User: The target is the ATP synthase epsilon chain from Pseudomonadota: MRLRLTSLGEVLIDAEVKSVRAEDGSGAFGILPRHVDFLTALSVGVLTWHDTDNTAHHCAVRGGVLTVNDGDVAVATREGVVDDDLNHLESTVLASFRSRDEEEQKARLGGHQLGLRVAREILRYLNPGRGGLP

The starting binder is a nanobody, numbered sequentially: QVKLEESGGGLVQAGGSLRLSCAASGRTDLIVLMGWFRQTPGKERELVAAIAINSRFRHYADSVKGRFTISRDNAKSTVYLQMNSLKPEDTAVYYCAAVSVDLTEQYWGPGTQVTVSS

Here is the predicted structure of the unmutated complex.
Amino acid sequence: MRLRLTSLGEVLIDAEVKSVRAEDGSGAFGILPRHVDFLTALSVGVLTWHDTDNTAHHCAVRGGVLTVNDGDVAVATREGVVDDDLNHLESTVLASFRSRDEEEQKARLGGHQLGLRVAREILRYLNPGRGGLP
Amino acid sequence: QVKLEESGGGLVQAGGSLRLSCAASGRTDLIVLMGWFRQTPGKERELVAAIAINSRFRHYADSVKGRFTISRDNAKSTVYLQMNSLKPEDTAVYYCAAVSVDLTEQYWGPGTQVTVSS
Repeated sequence: MRLRLTSLGEVLIDAEVKSVRAEDGSGAFGILPRHVDFLTALSVGVLTWHDTDNTAHHCAVRGGVLTVNDGDVAVATREGVVDDDLNHLESTVLASFRSRDEEEQKARLGGHQLGLRVAREILRYLNPGRGGLP
Repeated sequence: QVKLEESGGGLVQAGGSLRLSCAASGRTDLIVLMGWFRQTPGKERELVAAIAINSRFRHYADSVKGRFTISRDNAKSTVYLQMNSLKPEDTAVYYCAAVSVDLTEQYWGPGTQVTVSS
């Protein structure tokens, strides 16, 4: 199973993996080989994968989209931080990401309630049982 | 920050083909999803096809599966809809749409008319 993660067009992760764990608006979920095709919106959180040696790796993500296509996983995020220290990711990096989202929400007066019809329609057709859009 | 412009609409006989294009300009590095919607008078806009920019993931409405193909030219920031075996019920205004990577912004083109005559 292949994992590819990009941040604004730059590839941060491109690896063979045994599993991926991520979070969307409905909570945490896992992806194994032969997972069905789907698309979901990621929450601010830590994406975890296990390599072919079953070693865990971690990347903090600031939102984005995860797709599964023929068992391959693709992630596009606004910002990703890869780090071996999960405690640093969860305590410091995620706090920084949430603070930036709060600052951007304050600066973006009208972007809160109306503008996501395209994303909602696409997600509705692709994930009818998951409400994934934050 | 992102502008979308459709082209390639027009009048075609049933059974014919058209290729729609959607050119994106501006901050196109922010876009994660693009798609085609269509609308007939008196009905709501419906999703026709979608593509995730960072993957081979593609989706089609059941009514167009096997007849329509969505594709992308990475070098030109352009998304295409190849429409084959067109039917009169495919007559609509077709809109290109895009969504930012953080899912906070959406963009629409002005639309292009497709008319399929019997």

Where does it sit?

Model: It spans the target's strands, around V65, T67 and A76, and a helical face bearing V118, I122 and L126. CDR2 reaches both, framework residues lean on the helix, and CDR3 extends toward target R78 and R108. Every structure and binding effect here is computed, not measured.

User: The first trial is T to R at position 104, in CDR3, where the threonine touches target R108. Is predicted binding up, down or flat?

Model: Up. Binder R104 touches the same residue, and pairing two positive side chains does not explain a gain. This becomes the template, the best design so far.

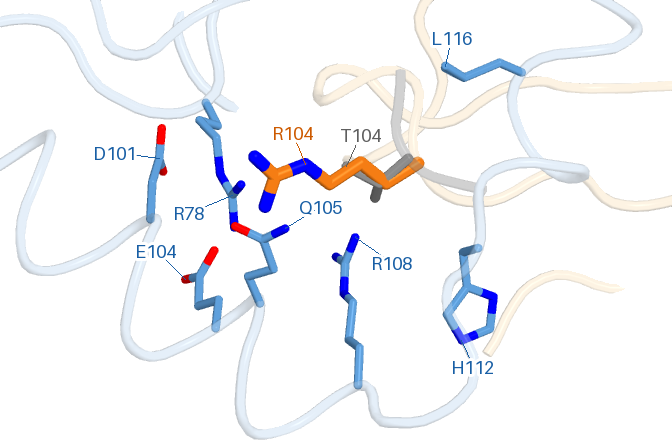
T to R at position 104 near target E104, Q105 and R108, with the old side chain gray, the new one orange and target residues blue. Throughout, dashed lines are the polar contacts of just the one model drawn; only those that persist from model to model count as bonds in the text.

User: Next is D to L at position 29, in CDR1, which rests against target L8. Is the modelled binding tighter or looser than the template's?

Model: Neither. The leucine only grazes target L8 and G9, probably too lightly to matter. The template stays.

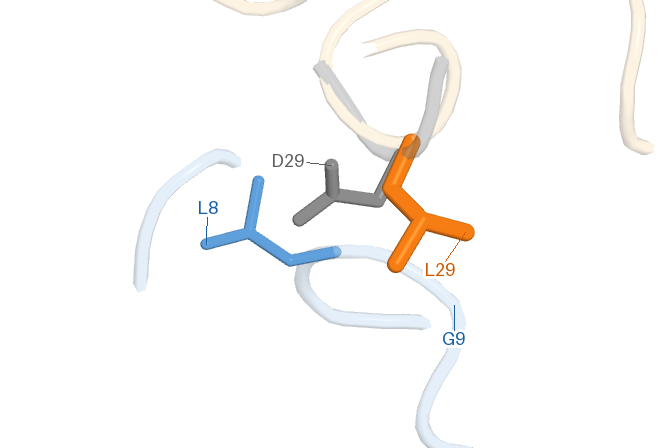
D to L at position 29, beside target L8 and G9.

User: In CDR1, the binder's L33 lies against target I122. Should L to V at position 33 weaken or strengthen the association?

Model: It is predicted to weaken it, so leucine stays. Valine still meets I122, but binder L47 loses target Y125, despite added CDR3 contacts with target Q105 and G115. The shorter branch may fill this hydrophobic space less well.

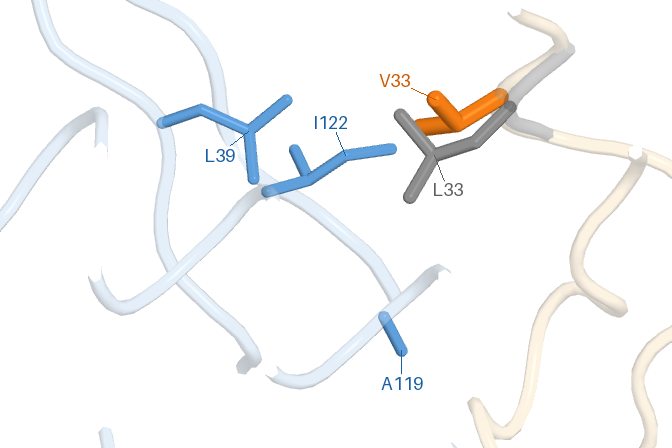
V replacing L at position 33, with target L39, A119 and I122.

User: What about V to I at position 99, in CDR3, where valine touches target V118 and A119? Up, down or flat?

Model: Flat in the prediction, so the template stands. Isoleucine keeps V118 and loses A119; its extra carbon apparently adds nothing useful.

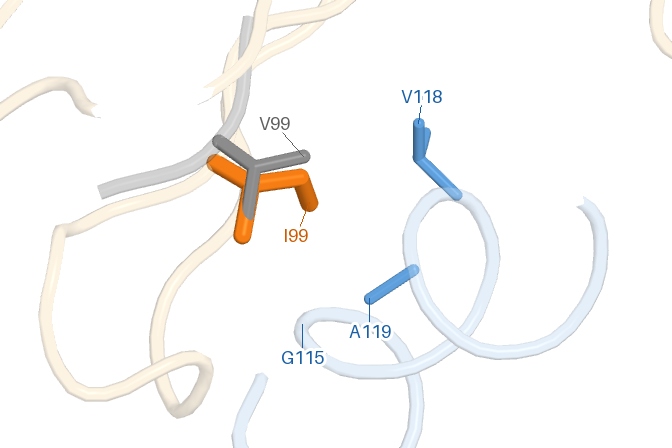
V to I at position 99, near target G115, V118 and A119.

User: This trial pairs R to T at position 56, in CDR2, with L to F at position 103, in CDR3. The arginine brushes target N69, and the leucine meets target A41 and V65. Tighter or looser?

Model: Looser, as modelled, and neither is kept. Threonine hydrogen-bonds to N69, and phenylalanine adds target G64, so the contacts do not explain the decline. Neither substitution can be singled out.

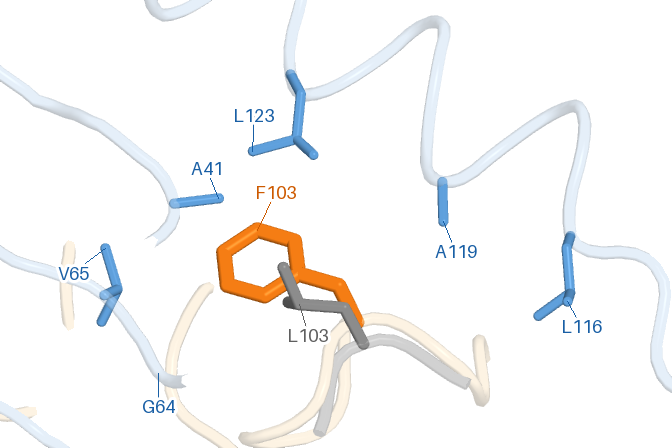
L to F at position 103, among target A41, G64 and V65.

User: Does L to H at position 33, the leucine against target I122, weaken or strengthen binding?

Model: It greatly weakens predicted binding and is dropped. The variant cannot be placed reliably on the target. A polar ring is probably a poor match for these hydrophobic surroundings.

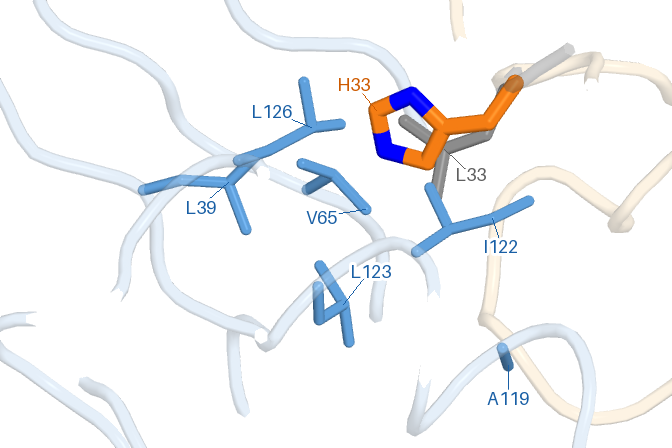
L to H at position 33, with target L39, I122 and L123.

User: Now F to L at position 57, in CDR2. The ring contacts target F38, L39, T67 and L126. Which way does binding go?

Model: The prediction is flat, leaving the template unchanged. Leucine keeps those partners and adds target D37 and N69, while binder V32 loses target A76 and binder N54 loses a hydrogen bond to target V75. These shifts may cancel.

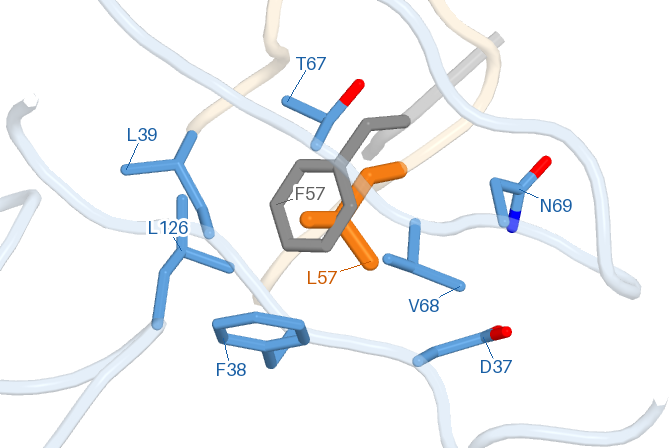
F to L at position 57, near target F38, L39, T67 and L126.

User: Suppose D to L at position 29, beside target L8, comes with F to W at position 57, against target F38, L39, T67 and L126. Tighter or looser?

Model: Predicted tighter, and both enter the template. Tryptophan trades F38 for target I122 and gains a backbone hydrogen bond with target N69, while binder L29 only skims L8 and G9. Since that leucine made no difference alone, tryptophan is the likelier cause, perhaps by linking strand and helix.

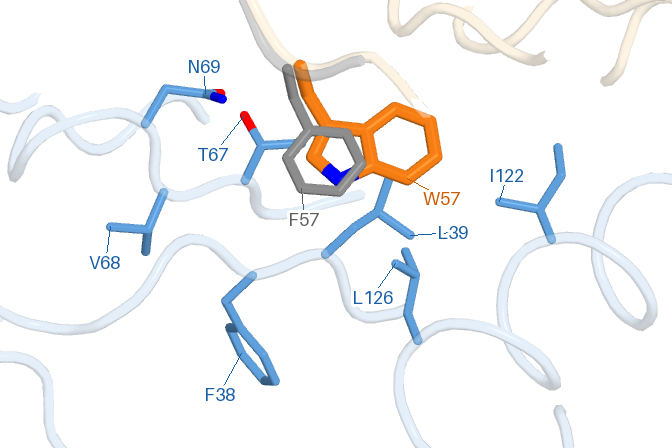
F to W at position 57, with target L39, T67, N69, I122 and L126.

User: Then comes W to R at position 57, replacing the ring that touches target L39, T67, I122 and L126. Weaker or stronger?

Model: Neither, by the prediction, so tryptophan stays. Arginine gives up that packing and hydrogen-bonds to the backbone of L126. Elsewhere, binder L33 gains target L123 and binder I53 gains target A76, while binder S55 loses its bond to T67. A shifted fit may compensate, so the ring does not look essential.

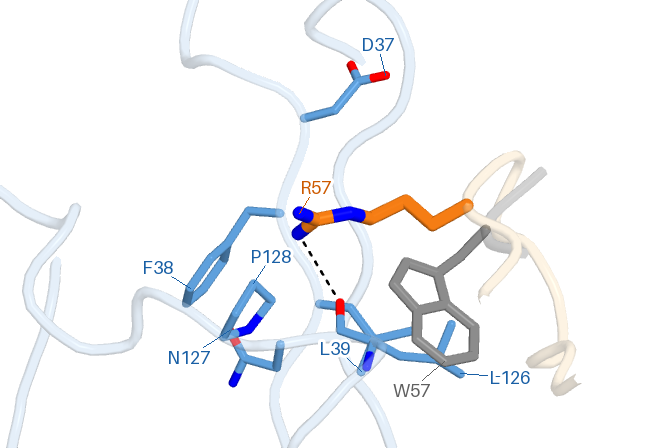
W to R at position 57 near target F38, L39 and L126, with the old binder overlaid on the new pose.

User: On this template, is binding up, down or flat with L to H at position 33, still next to target I122?

Model: Sharply down in the prediction, so leucine remains. Again no dependable pose emerges, which suggests the mismatch is local to this position.

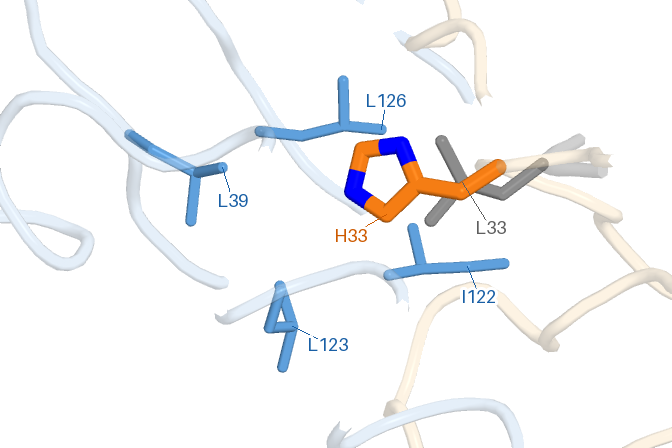
L to H at position 33, beside target L39, I122 and L126.

User: In CDR2, the binder's N54 touches target A76. Is N to F at position 54 a tighter or a looser binder?

Model: Tighter, as computed, and it joins the template. The ring spreads across target V65, T67, A74, V75 and A76, although binder V32 loses V65 and binder E105 loses target R108. A broad, flat side chain probably covers this mostly nonpolar strand surface better than a small amide.

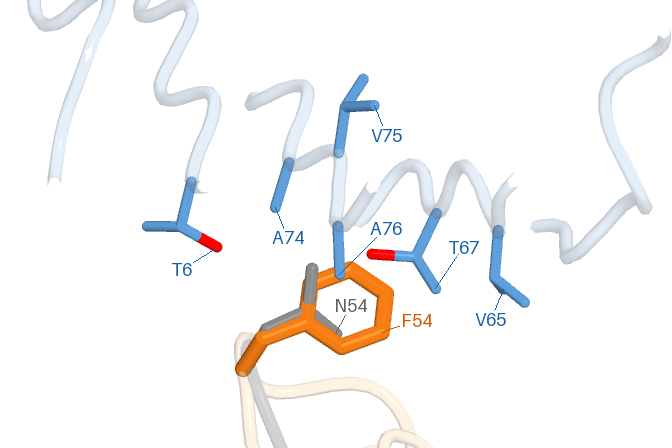
N to F at position 54, with target V65, T67, A74, V75 and A76.

User: How does L to R at position 33, where leucine meets target I122, affect the association?

Model: It is predicted to weaken it severely, with no trustworthy pose, and is discarded. Burying a charge here is probably costly. Together with valine and histidine, this suggests that both size and hydrophobicity matter.

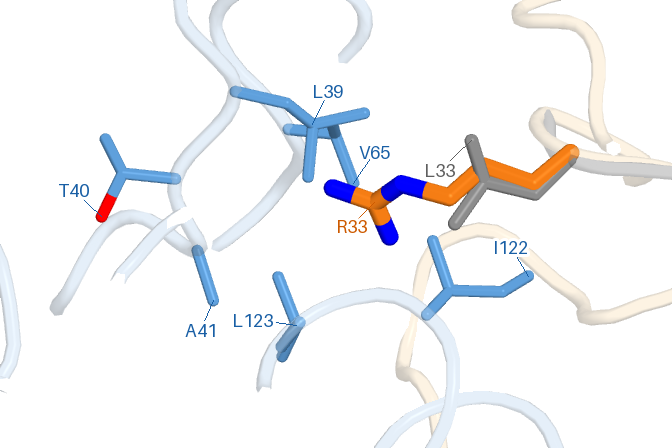
L to R at position 33 near target L39, V65 and I122, with the variant overlaid on the template's pose.

User: Take A to G at position 52, in CDR2, with R to W at position 104. The alanine grazes target T67, and the arginine lies against target R108. Up, down or flat?

Model: Far down in the prediction; the template stays. Glycine has no stable contact, and tryptophan touches R108 and target L116. Binder F54 loses T67, and binder Q106 loses its hydrogen bond to target R117. Glycine may loosen CDR2, or tryptophan may displace CDR3, but the trial cannot separate them.

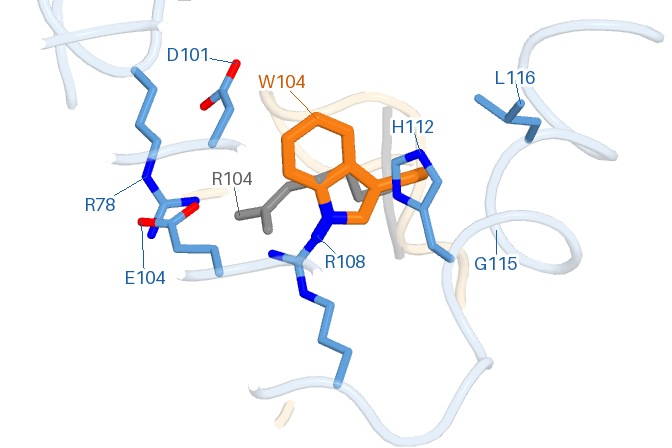
R to W at position 104, near target R108, H112 and L116.

User: In CDR3, V to F at position 99 comes with S to D at position 100. Valine touches target V118 and A119, and serine has no lasting partner. Tighter or looser?

Model: Neither; predicted affinity matches the template, which stays. Phenylalanine moves to target I122, and aspartate forms salt bridges with target R78 and R108. Lost packing, including binder A97 against V118 and binder L103 against target A41, may offset the favorable charges.

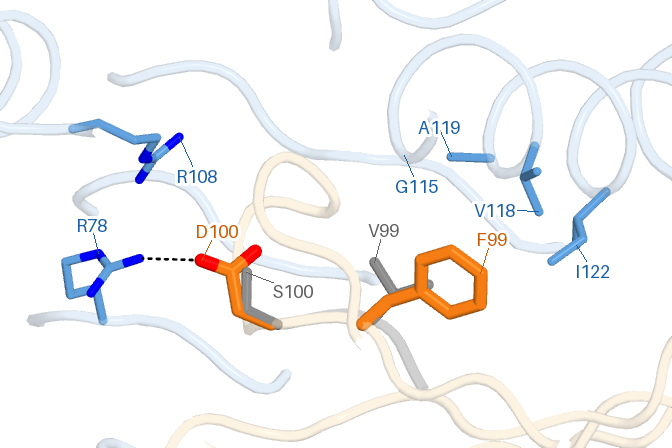
V to F at position 99 and S to D at position 100, with target R78, R108, V118 and I122.

User: The binder's Q106, in CDR3, touches target G115 and V118 and hydrogen-bonds to the backbone of target R117 and V118. Does Q to A at position 106 weaken or strengthen binding?

Model: It is predicted to do neither, and glutamine stays. Alanine keeps the packing without the hydrogen bonds, and binder R104 leaves target R108. Those bonds may be worth little more than bonds to water.

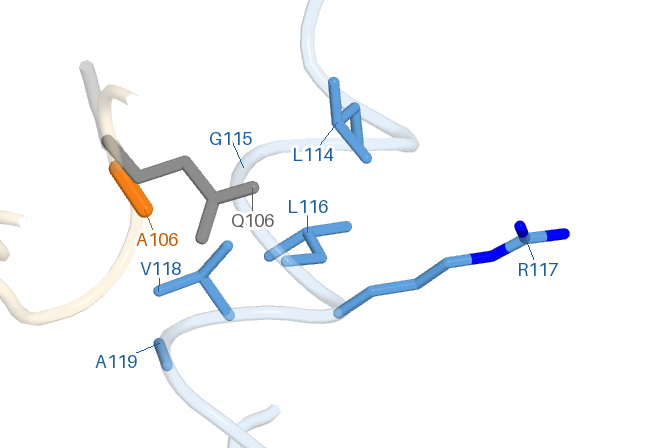
Q to A at position 106, beside target G115, R117 and V118.

User: Consider R to F at position 56 with L to I at position 103. The arginine now hydrogen-bonds to target N69 and forms a salt bridge with target D72; the leucine meets target A41, V65 and A119. Up, down or flat?

Model: Flat as modelled, so neither is kept. Phenylalanine just brushes N69, and isoleucine retains only A41. Binder L33 switches from target I122 to L39, and binder V32 regains V65. The salt bridge seems dispensable, unless such shifts hide its loss.

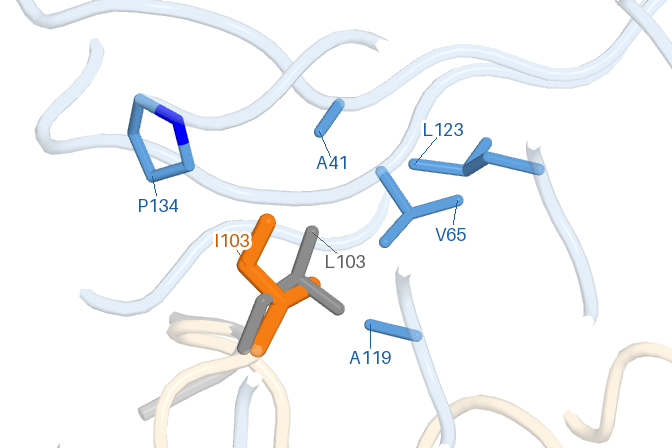
L to I at position 103, near target A41, V65 and A119.

User: And F to L at position 54 with D to Y at position 102, in CDR3? The ring covers target V65, T67 and A74 through A76, and the aspartate pairs with target R78, near target E104. Tighter or looser?

Model: Much looser in the prediction, and both are dropped. Leucine leaves that patch for target T6, and tyrosine touches R78 without a salt bridge. Binder R56 also loses target N69. Lost coverage, lost charge pairing or both could be responsible.

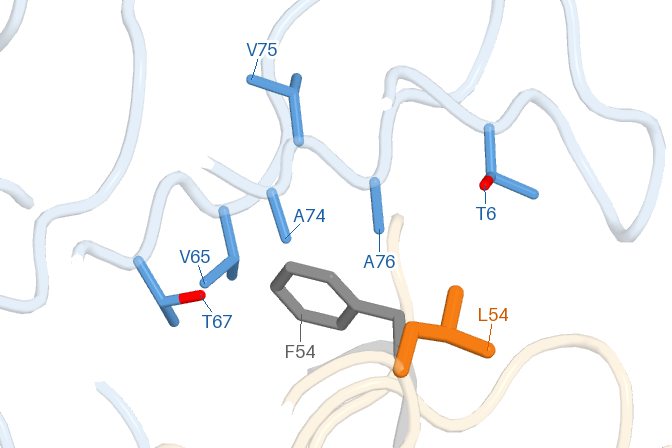
F to L at position 54, with target T6, V65, T67 and A76.

User: Which design is best overall?

Model: The template with D to L at position 29, N to F at position 54, F to W at position 57 and T to R at position 104. Its interface is modelled confidently, and its predicted binding is far better than the start's.

Its sequence is: QVKLEESGGGLVQAGGSLRLSCAASGRTLLIVLMGWFRQTPGKERELVAAIAIFSRWRHYADSVKGRFTISRDNAKSTVYLQMNSLKPEDTAVYYCAAVSVDLREQYWGPGTQVTVSS

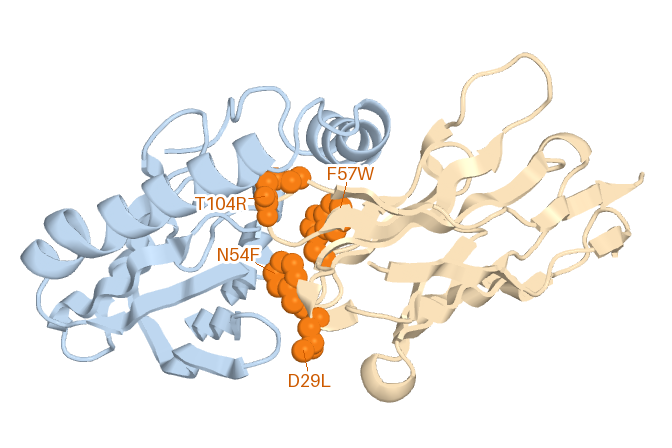
The final complex, with the target pale blue, the binder pale orange and side chains that differ from the start as orange spheres.

User: What does this target want from a binder?

Model: The predictions favor hydrophobic coverage of both helix and strands. That means leucine at binder position 33 against target I122, and phenylalanine at 54 across the patch around target V65 and A76. Tryptophan suits 57, though arginine does about as well. Arginine beats threonine at 104, for unclear reasons. Binder F37, L47, H59 and W108 also line the helix but are untested.

Binder positions 29, 99 and 106 tolerate the substitutions tried, and added hydrogen bonds or salt bridges do not guarantee a predicted gain. Above all, the predictions disfavor a shorter, polar or charged side chain at 33. They also disfavor glycine at 52 with tryptophan at 104, leucine at 54 with tyrosine at 102, and threonine at 56 with phenylalanine at 103, each judged only as a pair.